Edits to a minibinder against a PilT domain protein

The target was a PilT domain protein from the Terrabacteria group.

Target sequence: MVKTKLQAGEIEVVSSELILMETLVLPLRNSNSILINAYEQLLISSEMRLIPISQSILQQAANIRATTNIKTPDAIHVATALSDRCNQFITNDRGFRNITGLPVIILSEILVS

Starting binder sequence: MSASYEVLFALVLFAYYGGAPMTFFVKPKEEEKEKEDYEEIYEKLIDFVFRFAPEISEEEAERQFEKVLKAIEENQ

This is the structural model for those sequences.
């Protein structure tokens, strides 16, 4: 009811293919095949669009790292979002704060556990 | 809920309640896609989270999701 009343218009959800590696580390380490399958369905077998890490994205990420203090995975995500002209970052990484030019929603800052 | 919002909800649930390290992006979608075959997948994934974390009420999770939607709207 409440969520159906708040229509933001149609949106597309996008990420870097890097998200696949980032999400699978822990369930692979724990041999959690049920969770591995859930992430693969969510990220690969879904409407979500994953952008490959191209040479141009890497070059842009290097430039971002050269001009900021952010780490390589974050720089790849920023370069990817800029390359696809995305408007909004969403992350559960509390350290993801120093992004130039893009608004960030850090889930733990707006949600109550 | 449309398929686009269902995938966003699933991502928020997995990221916040499941602890998955996730960074993703949102942009306006200007064209309609083909029929949405993905709704059943998202519904199953969403149900999985609530079975995994039975202390989370679905109503409360939906209220929290509204905060994400409002933040997206405010940045547009």
């Amino acid at each position: 009811m409440v969520k159906t009343k708040l229509q933001a218009g149609e949106i597309e959800v996008v990420s870097s293919e890097l998200i696949l590696m980032e999400t699978l580390v822990l369930p692979l380490r724990n041999s959690n095949s049920i969770l591995i399958n859930a992430y693969e369905q969510l990220l690969i077998s879904s409407e979500m669009r994953l952008i490959p890490i191209s040479q141009s994205i890497l070059q842009q990420a290097a430039n971002i790292r050269a001009t900021t203090n952010i780490k390589t995975p974050d720089a790849i995500h920023v370069a990817t979002a800029l390359s696809d002209r995305c408007n909004q970052f969403i992350t559960n990484d509390r350290g993801f704060r120093n992004i130039t030019g893009l608004p960030v929603i850090i889930l733990s800052e707006i949600l109550v556990s | 809920m449309s398929a686009s919002y269902e995938v966003l909800f699933a991502l928020v649930l997995f990221a916040y309640y499941g602890g998955a390290p996730m960074t993703f992006f949102v942009k306006p979608k200007e064209e309609e896609k083909e029929k949405e075959d993905y709704e059943e997948i998202y519904e199953k994934l969403i149900d999985f989270v609530f079975r995994f974390a039975p202390e989370i009420s679905e109503e409360e999770a939906e209220r929290q999701f509204e905060k994400v939607l409002k933040a997206i709207e405010e940045n547009q």

All structures and binding effects described here were predicted by computation, and none was measured in a laboratory.

The first mutant carried Gln64Lys, in the binder's third helix, and left predicted binding about the same. Glutamine had hydrogen-bonded to the backbone of target Val112, while lysine bonded to the backbone of neighboring Leu111 and rested against that residue. This looked like an even trade, and the starting design remained the parent.

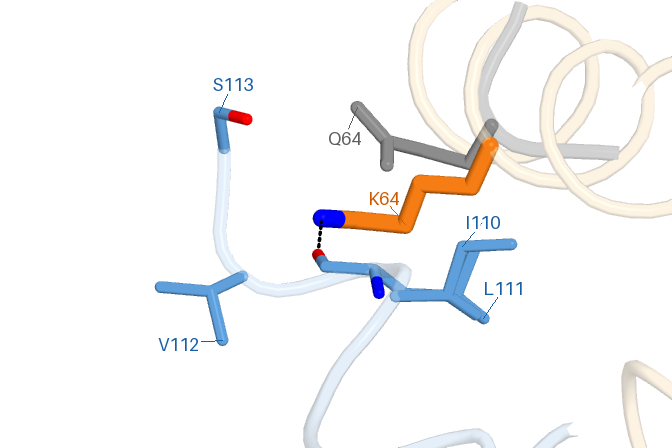
Gln64Lys beside target Leu111 and Val112, with the old side chain in gray, the new one in orange and target residues in blue. These views use one predicted model apiece and draw its polar contacts as dashes; the description keeps to bonds found in a majority of the models.

With Leu11Ala, in the first helix, the modelled interaction got stronger. Leucine had lain against target Leu42 and Met48, whereas alanine only grazed Leu42. Losing hydrophobic contact does not itself explain a gain. The smaller side chain may have let nearby parts settle better, as a new hydrogen bond from binder Tyr42 to target Glu47 suggested. This mutant became the parent.

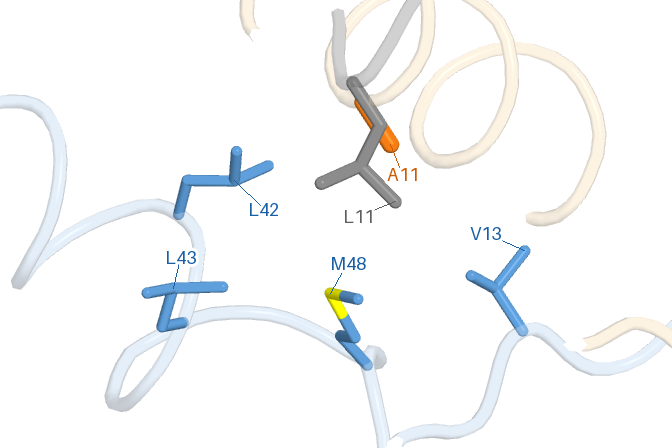
Leu11Ala with target Val13, Leu42, Leu43 and Met48.

Tyr5Leu, early in the first helix, was neutral in the calculation. The ring had touched target Leu6 and Ile11, and leucine met Gln7 instead. Elsewhere, a new salt bridge between binder Glu66 and target Lys3 may have offset the loss. The parent kept its tyrosine.

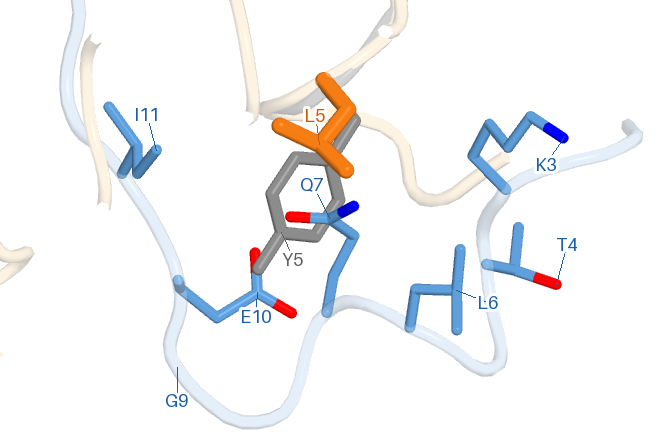
Tyr5Leu near target Leu6, Gln7 and Ile11.

Met22Leu, in the loop leading into the binder's strand, had no clear predicted effect and was dropped. Leucine preserved the packing against target Ile19 and Thr23, although this position's backbone hydrogen bonds to target Thr91 and Asn92 disappeared. Either hydrophobic side chain seemed adequate.

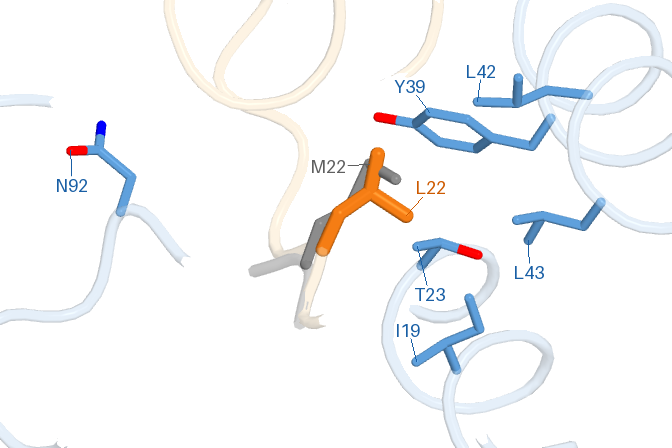
Met22Leu with target Ile19, Thr23 and Asn92.

Lys29Arg, in the loop after the strand, was predicted to boost binding. Both residues paired their backbone with target Glu10 and lay against Glu10 and Ile11. Arginine gave up contact with target Glu12 but added a hydrogen bond to the backbone of Ile11. Its guanidinium group offers more hydrogen-bond donors than lysine's amine while keeping a positive charge near these acidic residues, which may explain the benefit. The edit was carried forward.

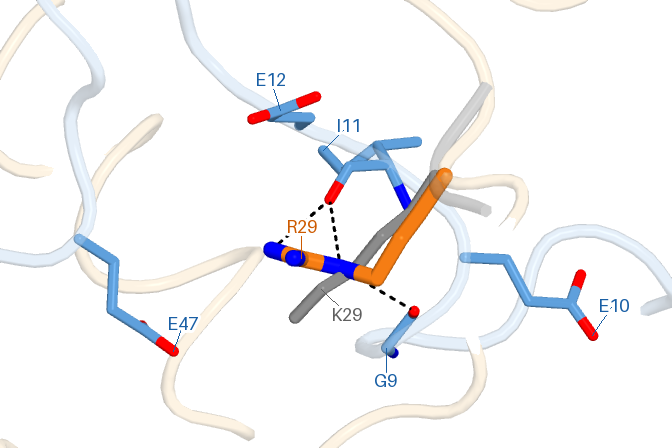
Lys29Arg alongside target Glu10, Ile11 and Glu12.

Ala71Tyr, in the third helix, neither strengthened nor weakened the modelled interaction appreciably. The much larger ring found only alanine's existing partner, target Ile105, and binder Asn75 lost its hydrogen bond to target Gln88. The parent was unchanged.

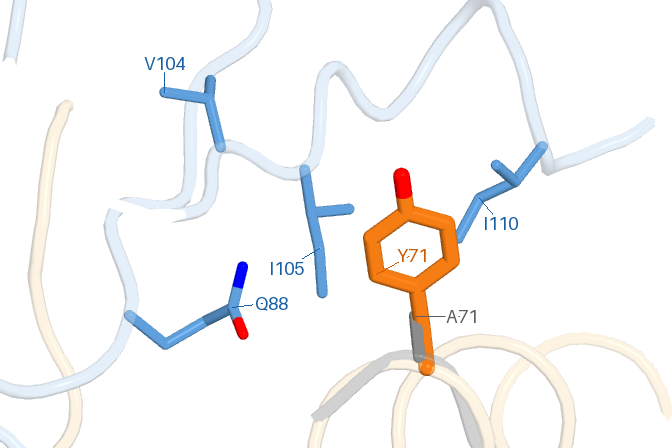
Ala71Tyr near target Gln88, Val104, Ile105 and Ile110.

The strand edit Phe25Trp came out level with the parent in the calculation and was not kept. Phenylalanine occupied a pocket lined by target Val14, Ser15, His77, Thr80, Ala81, Cys86 and Phe89. Tryptophan retained most of this, losing His77 and adding a hydrogen bond to target Asp84. Meanwhile binder Tyr5 and Leu8 lost contact with target Ile11, perhaps cancelling any local gain.

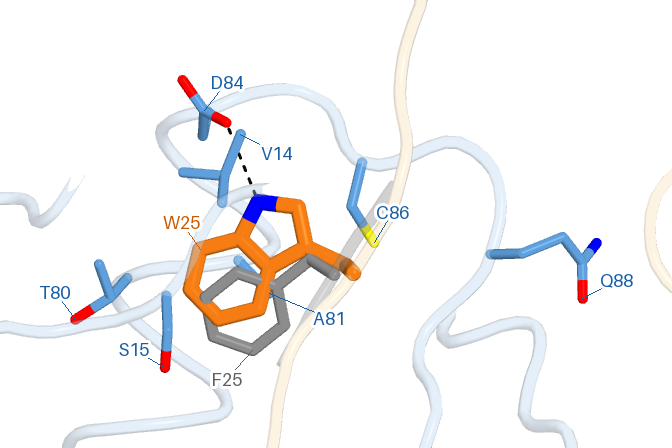
Phe25Trp among target Val14, Thr80, Ala81, Asp84 and Cys86.

Glu36Asn, in the loop before the second helix, made no real difference to predicted binding. Neither residue had a lasting contact with the target, so the lost charge probably mattered little. Glutamate stayed.

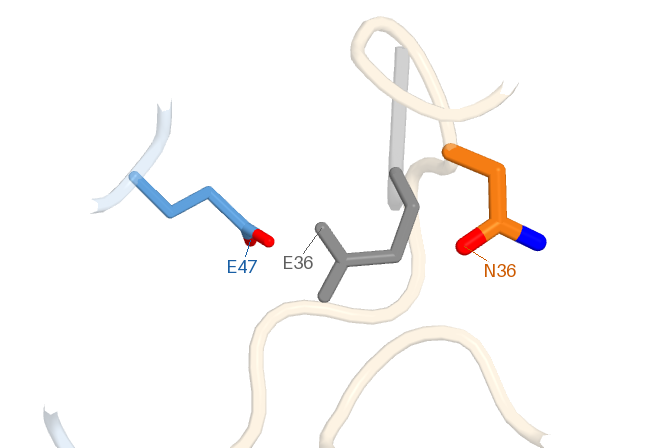
Glu36Asn with target Glu47.

The calculation was also indifferent to Phe25Met, which was set aside. Methionine maintained the strand's backbone pairing with target Val14 and sat in the same pocket, exchanging contact with His77 for Gln88. Together with the tryptophan result, this suggested that the pocket accepts large hydrophobic side chains of several shapes.

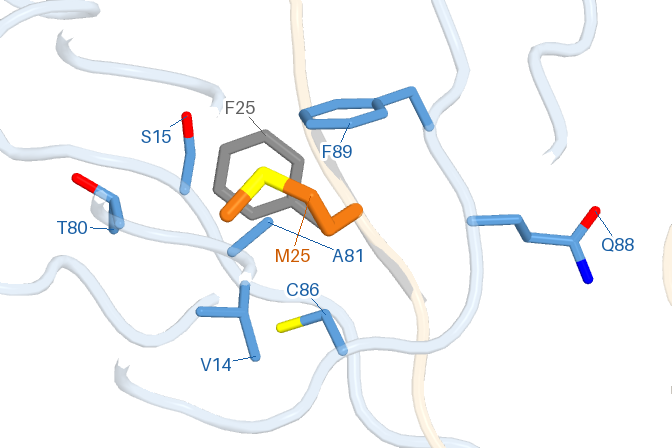
Phe25Met among target Val14, Ala81, Cys86, Gln88 and Phe89.

The next mutant combined Val7Leu with Ala71Tyr and was favored by the calculation. In the first helix, valine had reached only target Val13, while the longer leucine also reached Glu47 and Met48. In the third helix, tyrosine this time extended beyond target Ile105 to Gln88 and Val104, hydrogen-bonding to the latter's backbone. Since Ala71Tyr alone had been neutral, the gain probably came from the leucine or from the pair acting together. Both edits entered the parent.

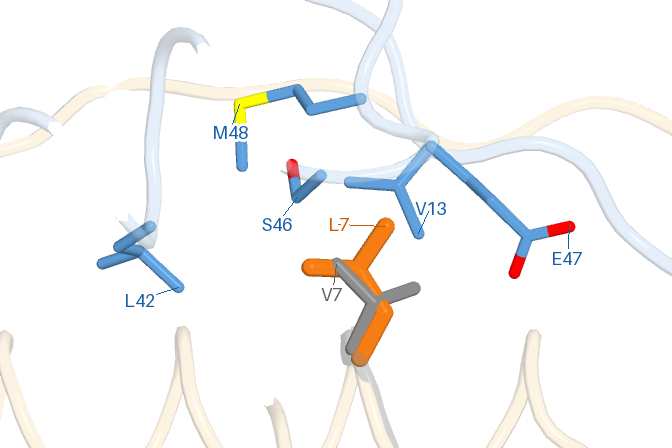
Val7Leu with target Val13, Glu47 and Met48.

Val12Ile and Ala15Thr, both in the first helix, together left the modelled interaction much as it was. Valine had only brushed target Leu107 and Leu111, and both new side chains made contact with Leu107. However, binder position 15 lost its backbone hydrogen bond to target Asn92, so added packing may have been balanced by lost polar contact. Neither edit was retained.

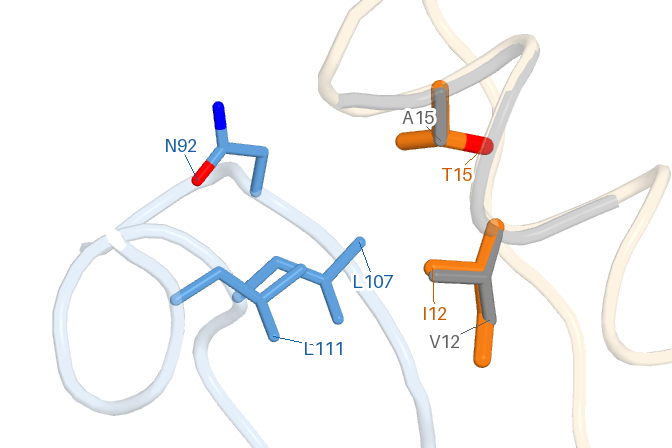
Val12Ile and Ala15Thr near target Asn92, Leu107 and Leu111.

Glu36Lys had a negligible predicted effect and was discarded. Lysine, like glutamate, stayed clear of the target. Reversing this loop charge thus appeared to matter no more than removing it.

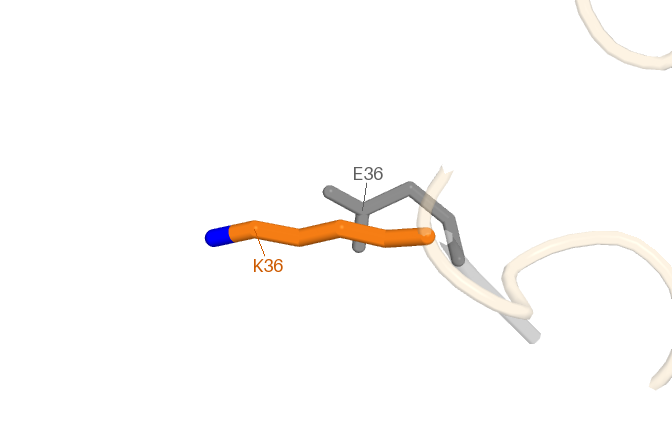
Glu36Lys, with no target residue near enough to be shown.

At the binder's N terminus, Met1Arg left predicted binding essentially unchanged. Methionine had touched target Val2, and arginine found no stable partner, suggesting that this terminal contact contributed little. The parent kept methionine.

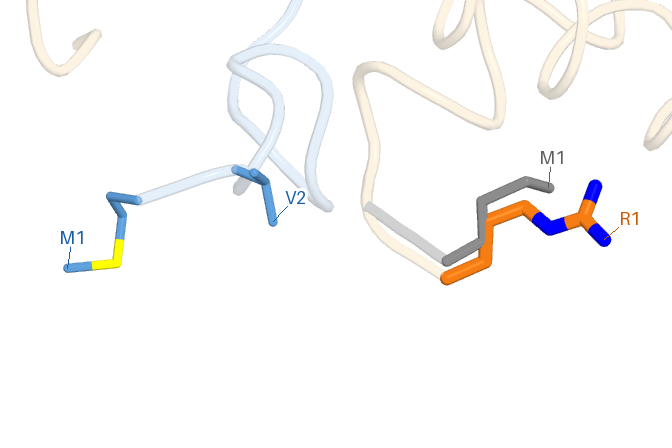
Binder edit Met1Arg near target Met1 and Val2.

Leu45Arg, in the second helix, was predicted to diminish binding sharply. Leucine had fitted against Ala38, Gln41 and Leu42 on a target helix, and arginine held on to Leu42 alone. The likely cause was a long, charged side chain placed on a largely nonpolar patch, with no salt bridge to repay the cost of shedding water. The edit was rejected.

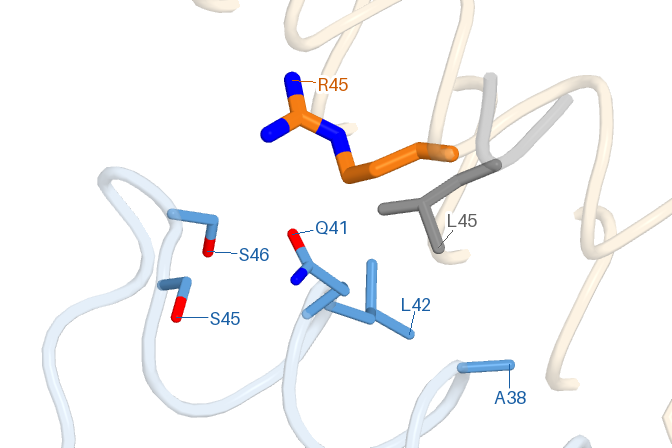
Leu45Arg facing target Ala38, Gln41 and Leu42.

Ile41Tyr, one turn earlier in the same binder helix, was neither favored nor disfavored by the calculation. Isoleucine had made only glancing contact with target Gln41 and Ser45. Tyrosine hydrogen-bonded to their backbones and lay against Ser45 and Ser46, but binder Tyr16 lost some of its hold on the target's C terminus. The new bonds brought no net predicted gain, and isoleucine stayed.

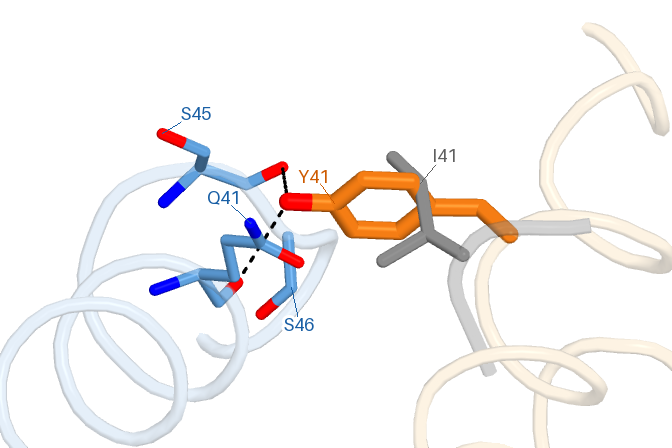
Ile41Tyr beside target Gln41, Ser45 and Ser46.

With Phe65Lys and Ile72His together in the third helix, the modelled interaction got much weaker. The direct contacts did little to explain this: position 65 lost only a faint contact with target Val2, and histidine met target Gln88 just as isoleucine had. Replacing hydrophobic residues with polar ones may have disturbed the binder's own packing, but neither edit was tested alone. Both were rejected.

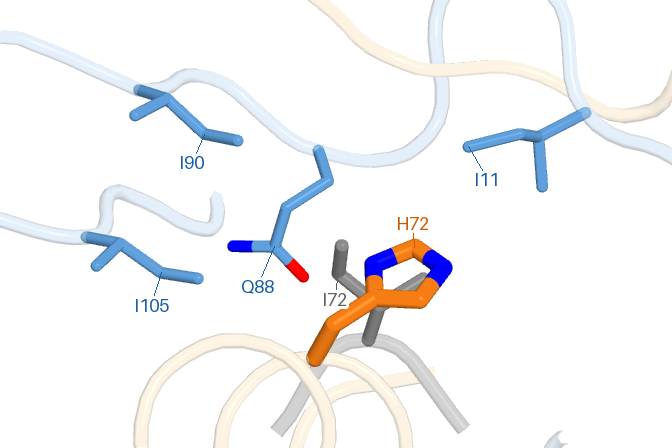
Ile72His with target Ile11, Gln88, Ile90 and Ile105.

Pairing Thr23Tyr in the strand with Phe52Lys in the second helix gave no net change in predicted binding. Tyrosine kept threonine's contacts with target His77, Phe89, Thr91 and Phe96, while its longer reach moved the side-chain hydrogen bond from Thr91 to Asp93. Lysine skimmed target Leu35, where phenylalanine had made no persistent contact. The parent stood.

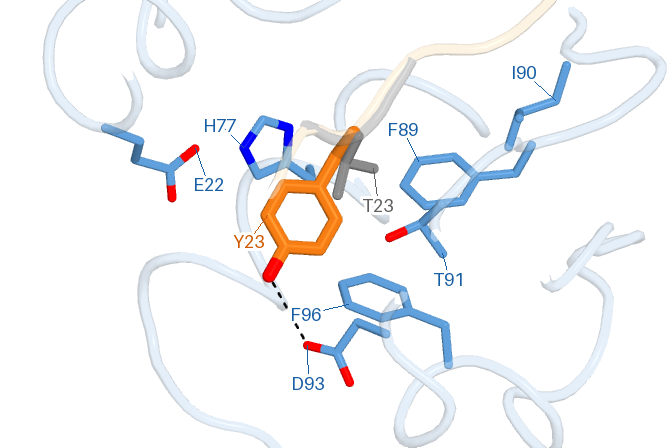
Thr23Tyr among target His77, Phe89, Thr91, Asp93 and Phe96.

The predicted effect of Glu31Asp with Tyr42Arg was neutral too. Loop position 31 did not engage the target with either acid. In the second helix, tyrosine had touched target Ser46 and hydrogen-bonded to both the backbone and side chain of Glu47. Arginine formed a salt bridge with Glu47 instead, apparently a comparable way to satisfy it. The pair was not adopted.

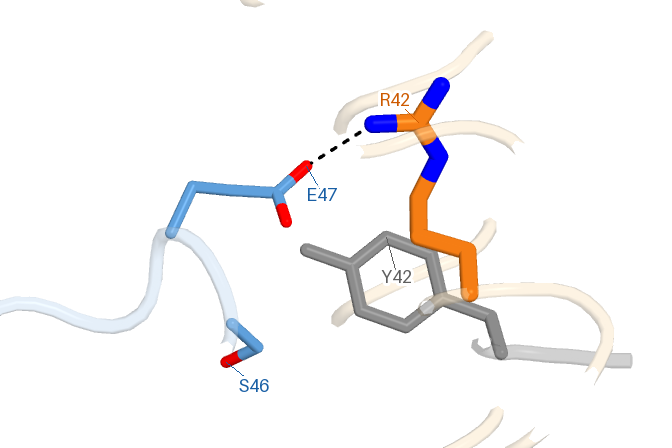
Tyr42Arg beside target Ser46 and Glu47.

A mutant carrying Ile46Leu and the reversion Tyr71Ala roughly matched the parent in the calculation and did not replace it. Position 46, in the second helix, had no lasting target contact before or after. Alanine at 71 kept target Ile105 but gave up Gln88 and Val104, including the hydrogen bond. That this cost so little pointed to binder Leu7 as the likelier source of the earlier paired gain, although Val7Leu was never tested by itself.

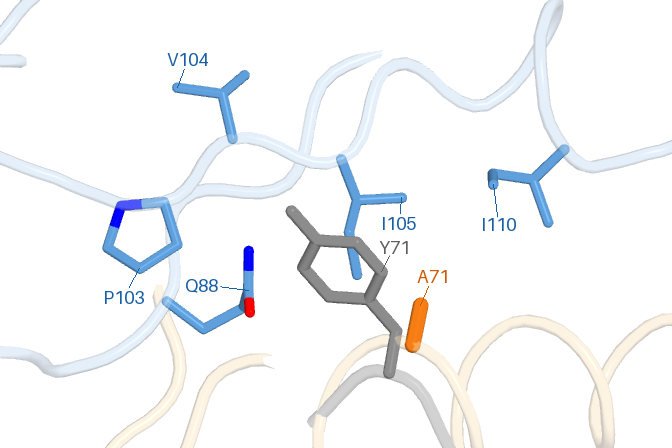
Tyr71Ala near target Gln88, Val104 and Ile105.

The best design carried Val7Leu, Leu11Ala, Lys29Arg and Ala71Tyr. Its modelled interaction was much stronger than that of the starting binder, and its interface was predicted with confidence.

Final binder sequence: MSASYELLFAAVLFAYYGGAPMTFFVKPREEEKEKEDYEEIYEKLIDFVFRFAPEISEEEAERQFEKVLKYIEENQ

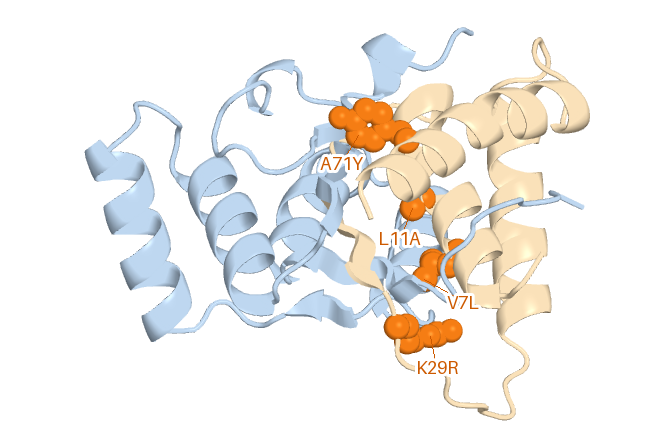
The whole final complex, with the target in pale blue, the binder in pale orange and the side chains from Val7Leu, Leu11Ala, Lys29Arg and Ala71Tyr as orange spheres.

For this target, the predictions favored a binder whose strand, residues 23 to 27, paired its backbone with target Glu12 and Val14 on one side and Asn87, Gln88 and Ile90 on the other. Binder position 25 suited a large hydrophobic side chain, with phenylalanine, tryptophan and methionine about equal. Position 23 accommodated threonine or tyrosine, each combining packing with a hydroxyl hydrogen bond, and binder Lys27 formed a salt bridge with target Asp84. Just past the strand, arginine was preferred to lysine at 29, and in the final model it made a salt bridge with target Glu10.

Among the binder's helices, the favored combination was leucine at 7, reaching target Val13 and Met48, a small alanine at 11, and a nonpolar leucine at 45 against target Ala38 and Leu42. Position 42 could engage target Glu47 through tyrosine or arginine, while tyrosine at 71 appeared optional. Binder Phe14 and Phe48 covered the target helix around Ala38, and binder Tyr16 lay along the target's C terminus, though these positions were never varied. The predictions argued most strongly against arginine at 45 and against making 65 and 72 polar together. Changing charge at peripheral positions 1 and 36 brought no predicted benefit, and an extra hydrogen bond was often not enough to strengthen the modelled interaction.